Scientist: The target is a GGDEF domain-containing protein from Marinobacter: MSVIAIDFDHFKAVNDTHGHNVGDPVLVEVASVFRQFSRDRDLVARFGGEEFVILLPGADLAEAFGCAERIRNAVEAMIIDGGDGLAVQVTVSVGVAEVNPLLESVEGAVKRADRSLYEAKAGGRNRVCGYDVPAGKALPT

The starting minibinder is: SNFKRYLEFFKRLFEKIGDIELFEKFKEDAFEFLENDPDGDYLSDSELFLILAQLFQKYYREYLKKKRQ

In silico complex, binder last:
């Protein structure tokens, strides 16, 4: 069982520059990729305005990391029609955590994935973190 | 509300593991938890996701214990 946490890179800038009439369709089109690259056994949920979480009940860390990289690559390759000849491109940052369902809670794994997501953003965005993350470092919030 | 959508997702998951009786227990607990909000309209999507995922984990542990016997 694994969890993927996803956040849009610089999405506020999209809304500030082009307005919500452009930003909202961008969010919807990109979110459809999360479902498209997920299996029927995976659950996609929106946790915030631009934050999403995927539960992968049958995936280990390596499988979840692979899924996260496929999603990241697919979003990076999108060119979204913003209207009036506007082409919009966005990226996502992604955090991944594996959970042993016998030993720890899904909520604990979501917090670890969220921490790894923060590391992905701090490390330059448009990347996946969570594989072999060192324990014990506090992250700025 | 996404409650019905999430409930259908977990139903399919319990059907794939071959124990629909565990889904009926899961569903009963989910409705009991949401007694004052049966459609999940007053919960955020993240709160609803975590509650249902935790209930799934409870009954998935029961399934795993049955298989070990």
């Amino acid at each position: 069982m694994s969890v993927i946490a996803i956040d849009f890179d610089h999405f506020k800038a999209v809304n500030d520059t082009h307005g919500h009439n452009v930003g909202d369709p961008v969010l919807v089109e990109v979110a459809s990729v999360f479902r498209q690259f997920s299996r029927d056994r995976d659950l996609v949920a929106r946790f915030g305005g631009e934050e999403f979480v995927i539960l992968l009940p049958g995936a280990d860390l390596a499988e979840a990391f692979g899924c996260a990289e496929r999603i990241r690559n697919a979003v990076e390759a999108m060119i979204i029609d913003g209207g009036d000849g506007l082409a919009v491109q966005v990226t996502v940052s992604v955090g991944v955590a594996e959970v042993n369902p016998l030993l720890e809670s899904v909520e604990g794994a979501v917090k670890r994935a969220d921490r790894s997501l923060y590391e992905a953003k701090a490390g330059g965005r448009n990347r996946v973190c969570g594989y072999d993350v060192p324990a014990g470092k506090a992250l700025p919030t | 509300s996404n409650f019905k959508r999430y409930l259908e997702f977990f139903k399919r998951l319990f059907e794939k593991i071959g124990d629909i009786e565990l889904f009926e227990k899961f569903k009963e607990d989910a409705f009991e938890f949401l007694e004052n909000d049966p459609d999940g309209d007053y919960l955020s999507d993240s709160e609803l996701f975590l509650i249902l995922a935790q209930l799934f984990q409870k009954y998935y542990r029961e399934y795993l214990k049955k298989k070990r016997q």

Colleague: Every structure and outcome here is a computed prediction, with no laboratory measurement behind it.

Scientist: What does F49Y do to the binder?

Colleague: F49, on helix 3, sits against the target's L43, A45, F47, V53 and L55. The variant scores below the starting design. It has no reliable predicted pose, but a hydroxyl is probably costly to bury in such a hydrophobic patch.

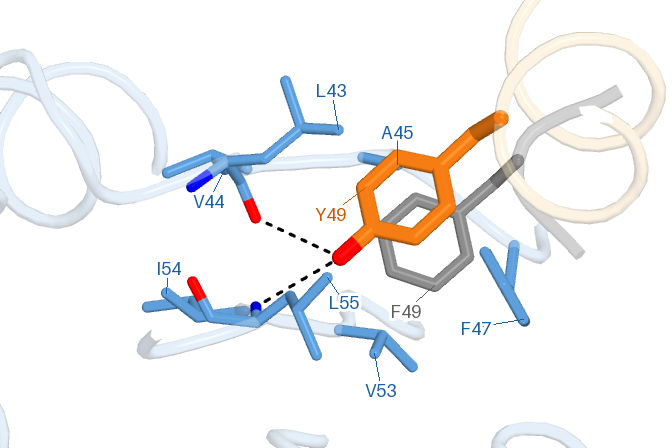
F49Y, with the old side chain gray, the new one orange and target residues, including L43, F47 and L55, blue. Here and below, any dashes link polar atoms that lie close in one sampled model; the text counts only contacts that most of the models share.

Scientist: And F49V?

Colleague: This trades the ring on that same patch for a short, branched side chain, and scores below the start. The binder's placement is uncertain. Valine is hydrophobic, but may be too small to fill the space.

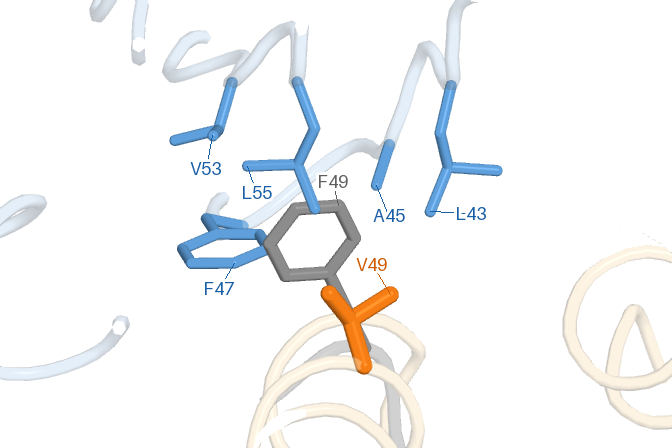
F49V with target residues L43, A45, F47, V53 and L55.

Scientist: What about F10Y+F49L?

Colleague: F10, on helix 1, shares the target's L43 and L55 with F49. The pair scores below the start and yields no dependable pose. Either the added hydroxyl or the missing ring could disturb this hydrophobic cluster.

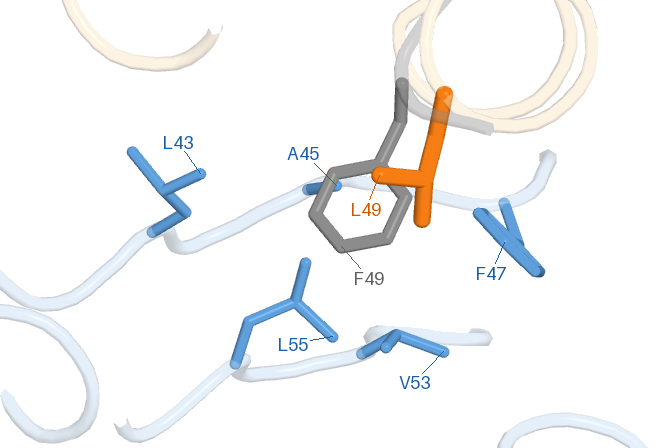
F49L with target residues L43, A45, F47, V53 and L55.

Scientist: How does S46W fare?

Colleague: S46, on helix 3, rests against the target's F47. With tryptophan there, the design scores below the start. Crowding is a possible cause, though the pose is too uncertain to show it.

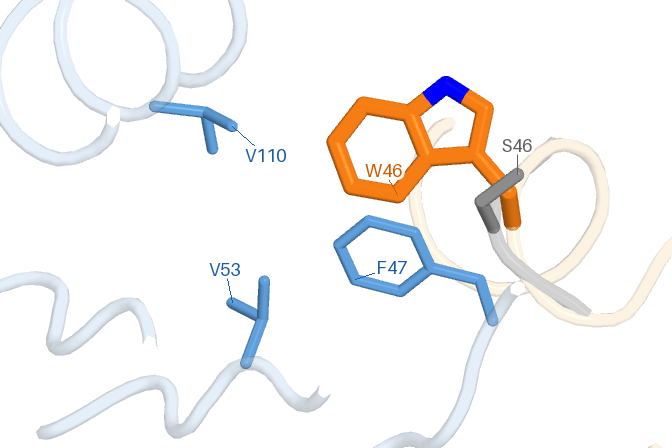
S46W with target residues F47, V53 and V110.

Scientist: And Y6M+S46K?

Colleague: Y6, on helix 1, touches the target's L43, while S46 meets its F47. Together the substitutions score below the start. No clear pose emerges, and I cannot separate losing the ring from adding the charge.

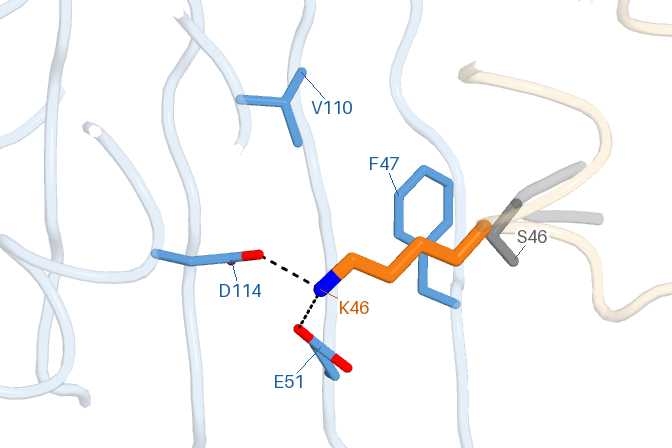
S46K with target residues F47, E51, V110 and D114.

Scientist: What happens with S46Y?

Colleague: Replacing the serine beside the target's F47 with tyrosine scores below the start. Again the binder cannot be placed reliably. Taken with tryptophan, this suggests that large rings fit poorly here.

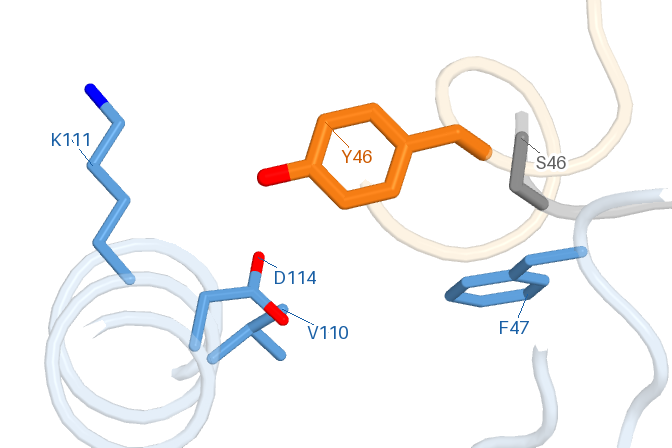
S46Y with target residues F47, V110, K111 and D114.

Scientist: What about L13Y?

Colleague: L13, on helix 1, leans on P57 in a target loop. The variant scores above the start and becomes the running best. Tyrosine keeps the same partner, so the contacts alone don't explain the gain, although aromatic rings often stack well against proline.

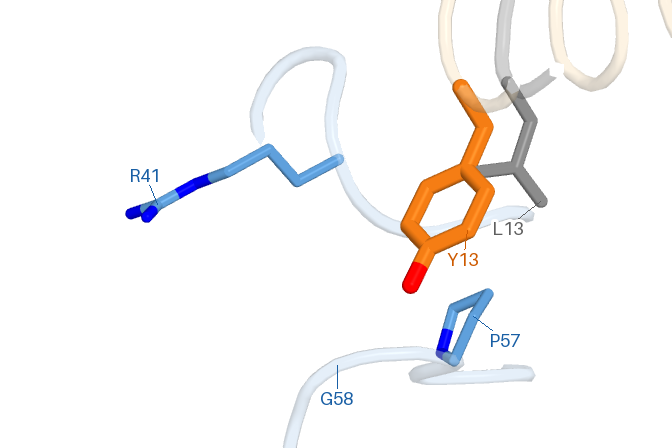
L13Y with target residues R41, P57 and G58.

Scientist: And Y13S, from there?

Colleague: That removes the ring lying on the target's P57, and scores below the running best. Serine only grazes the target's R41 and P57, so this position probably needs more reach. Y13 stays.

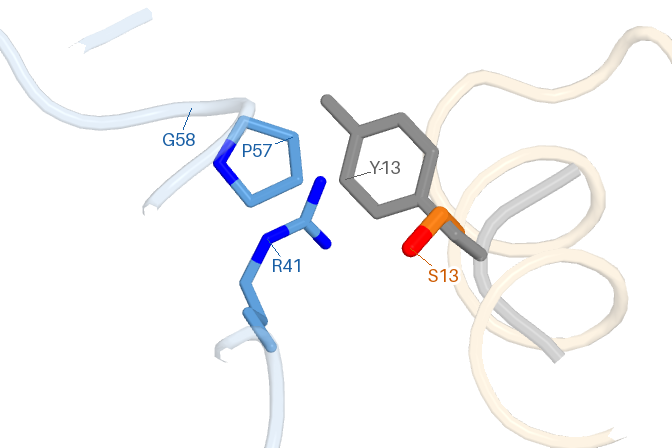
Y13S with target residues R41, P57 and G58.

Scientist: What does R61T do?

Colleague: R61, on helix 3, lies against the target's P101 and L102 and hydrogen-bonds to the P101 backbone. The variant scores about level with the running best and is not kept. Threonine retains only the L102 contact, and the binder's F56 and Y60 leave the target's M1. Those lost interactions apparently add little here.

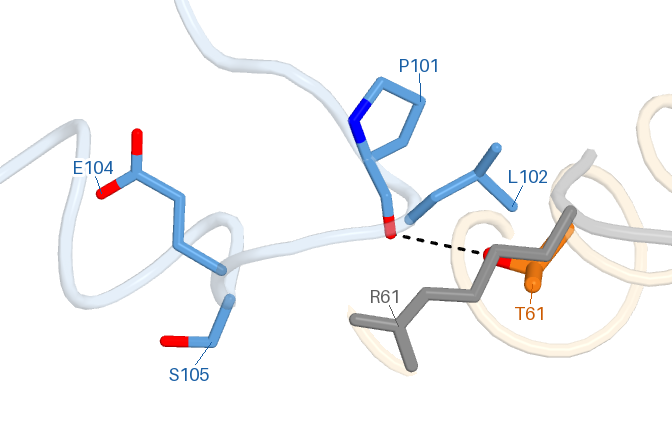
R61T with target residues P101, L102, E104 and S105.

Scientist: How about S46T+L64V?

Colleague: S46 touches the target's F47, and L64, farther along helix 3, touches its P101. This variant scores far below the running best, with no trustworthy pose. Both new residues branch close to the backbone, which helices tend to disfavor, so either or both could be responsible.

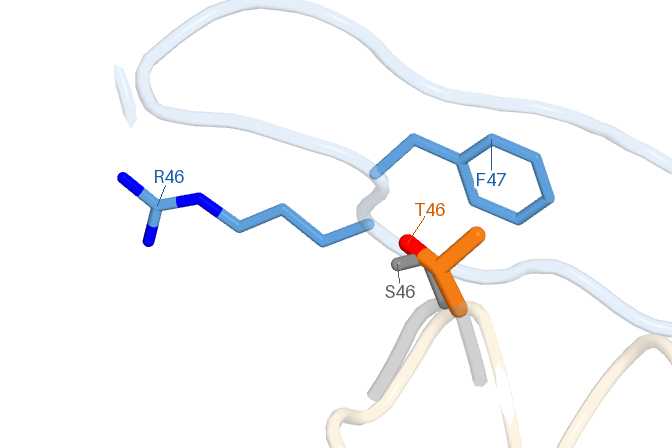
S46T with target residues R46 and F47.

Scientist: And Q54P?

Colleague: Q54, on helix 3, just brushes the target's E107. Proline scores above the running best and is carried forward. It settles against the target's V106 and E107, while the binder's L50 loses contact with E107. Proline usually strains a helix, but its compact ring may fit well enough here to compensate.

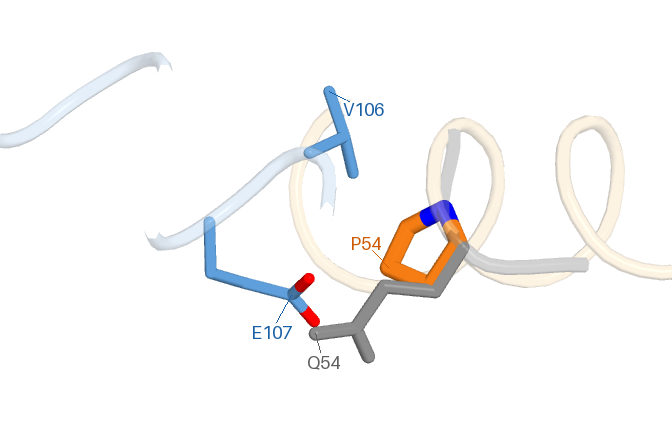
Q54P with target residues V106 and E107.

Scientist: What about S46K by itself?

Colleague: S46 now touches the target's F47 and shares a backbone hydrogen bond with its R46. The substitution scores above the running best and is kept. Lysine still meets F47, but the hydrogen bond is gone, so the contacts offer no clear explanation. The earlier lysine variant carried Y6M and lacked L13Y and Q54P, so context seems to matter.

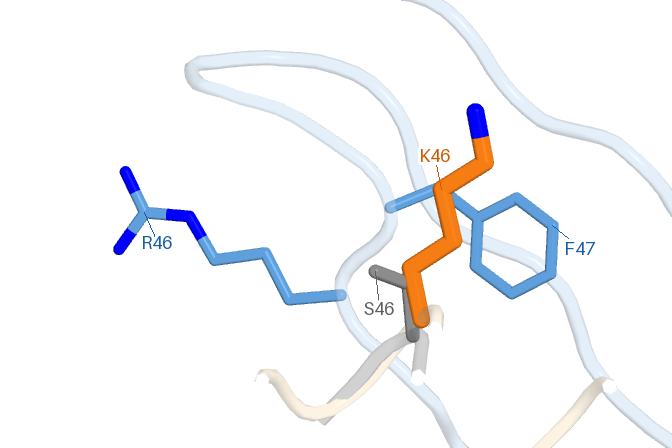
S46K with target residues R46 and F47.

Scientist: How does Y60G+R61K fare?

Colleague: Y60 lies on the target's M1 and P101. R61 touches the target's P101 and L102 and hydrogen-bonds to its backbone at P101 and E104. The pair scores below the running best. Glycine makes no lasting contact, and lysine keeps only the P101 interactions. Elsewhere, packing around the target's V106 rearranges, and the binder's F10 leaves the target's L43 and L55. Lost packing or a looser helix could explain it, though neither substitution is isolated.

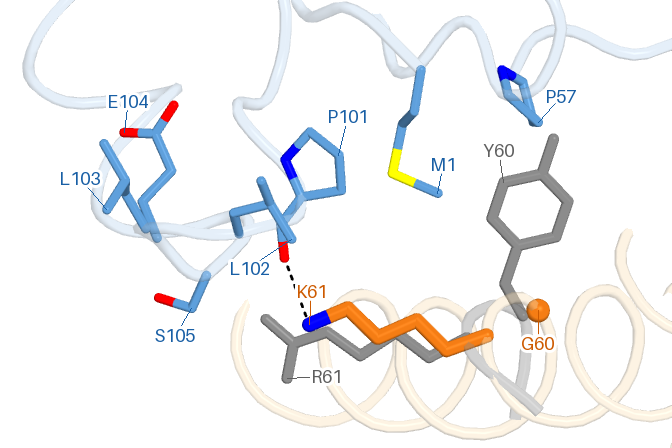
Y60G+R61K with target residues including M1, P101, L102 and E104.

Scientist: And F9G+R12K?

Colleague: On helix 1, F9 covers the target's R41, D42, L43 and P57, while R12 has no stable partner. The variant scores above the running best, and both substitutions are carried forward. Glycine skims the target's D40 and R41, and K12 remains unengaged. The binder's R5 trades a hydrogen bond to the target's V44 backbone for a salt bridge with D40, despite nearing the positive R35. The binder's F10 and Y13 lose the target's L55 and P57, respectively. Removing the ring may let the helix settle differently, but R12K could contribute.

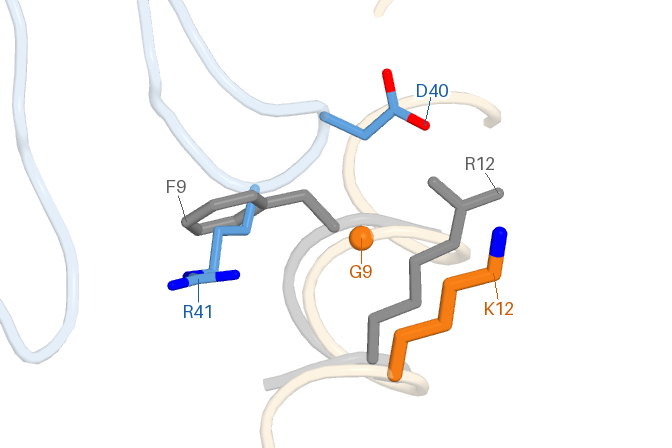
F9G+R12K with target residues D40 and R41, the old binder overlaid on the new pose.

Scientist: What does G9L do?

Colleague: G9 has only glancing contact with the target's D40 and R41. With leucine, the design scores far below the running best. L9 presses on the target's R41 and L43, and the binder's F10 and Y13 regain their lost partners, but R5 loses its salt bridge. Bulk here probably blocks a more favorable seating of the helix, even while adding contacts.

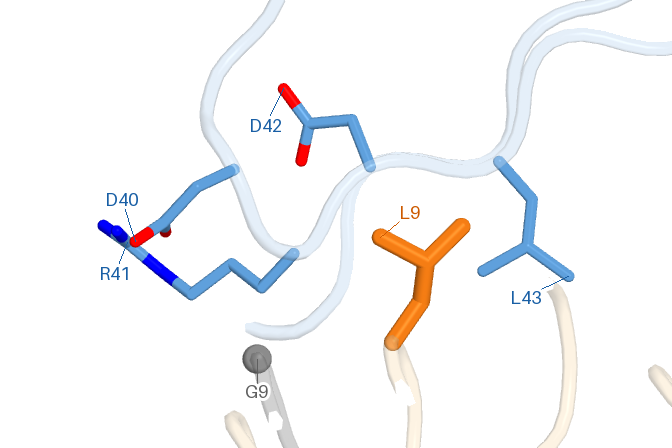
G9L with target residues D40, R41, D42 and L43.

Scientist: And R5Y+G9L?

Colleague: R5 pairs with the target's D40 and lies against its R35, while G9 skims D40 and R41. This variant scores below the running best. Y5 hardly reaches R35, and L9 again meets the target's R41 and L43. Neighboring contacts shift, and the binder's Y6 loses a hydrogen bond to R35. The drop is smaller than with G9L alone, perhaps because arginine offers little once its salt bridge is gone.

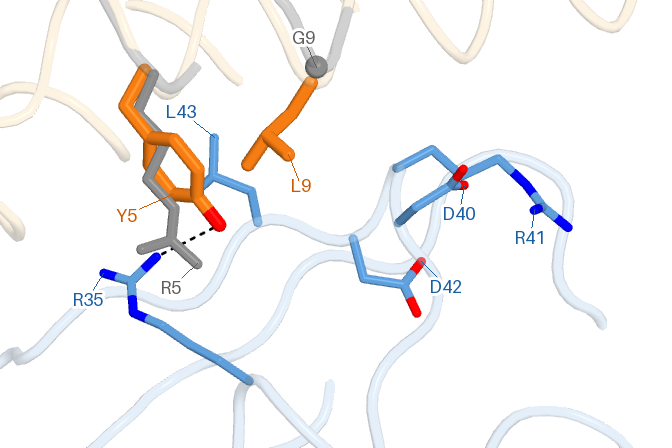
R5Y+G9L with target residues including R35, D40, R41 and L43, the old binder overlaid on the new pose.

Scientist: Which design is best overall?

Colleague: The one carrying F9G+R12K+L13Y+S46K+Q54P, which scores far above the start and has a confidently predicted interface. Its sequence is: SNFKRYLEGFKKYFEKIGDIELFEKFKEDAFEFLENDPDGDYLSDKELFLILAPLFQKYYREYLKKKRQ

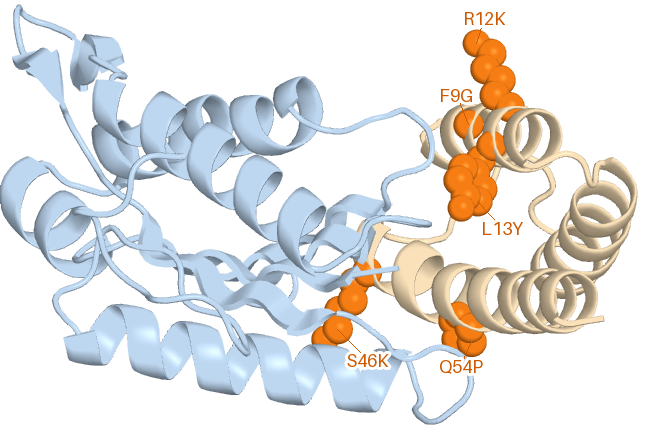
The final complex, with the target pale blue, the binder pale orange and side chains that differ from the start as orange spheres.

Scientist: So what does this target want from a binder?

Colleague: The predictions favor a hydrophobic center, with phenylalanine at binder position 49 on the target's strand residues L43, A45, V53 and L55, and the binder's Y6, F10 and L52 gathered around L43. Farther along helix 3, Q57 and R61 hydrogen-bond to the backbone of the target's P101 loop, and Y60 and L64 lie against that proline, although position 61 tolerates threonine. Proline suits position 54, and lysine suits 46, at least alongside Y13 and P54.

On helix 1, they favor tyrosine at 13, glycine over leucine at 9, and an arginine at 5 that can reach the target's D40. They disfavor a hydroxyl or a small side chain at 49, large rings at 46, serine at 13, and the pairs S46T+L64V and Y60G+R61K.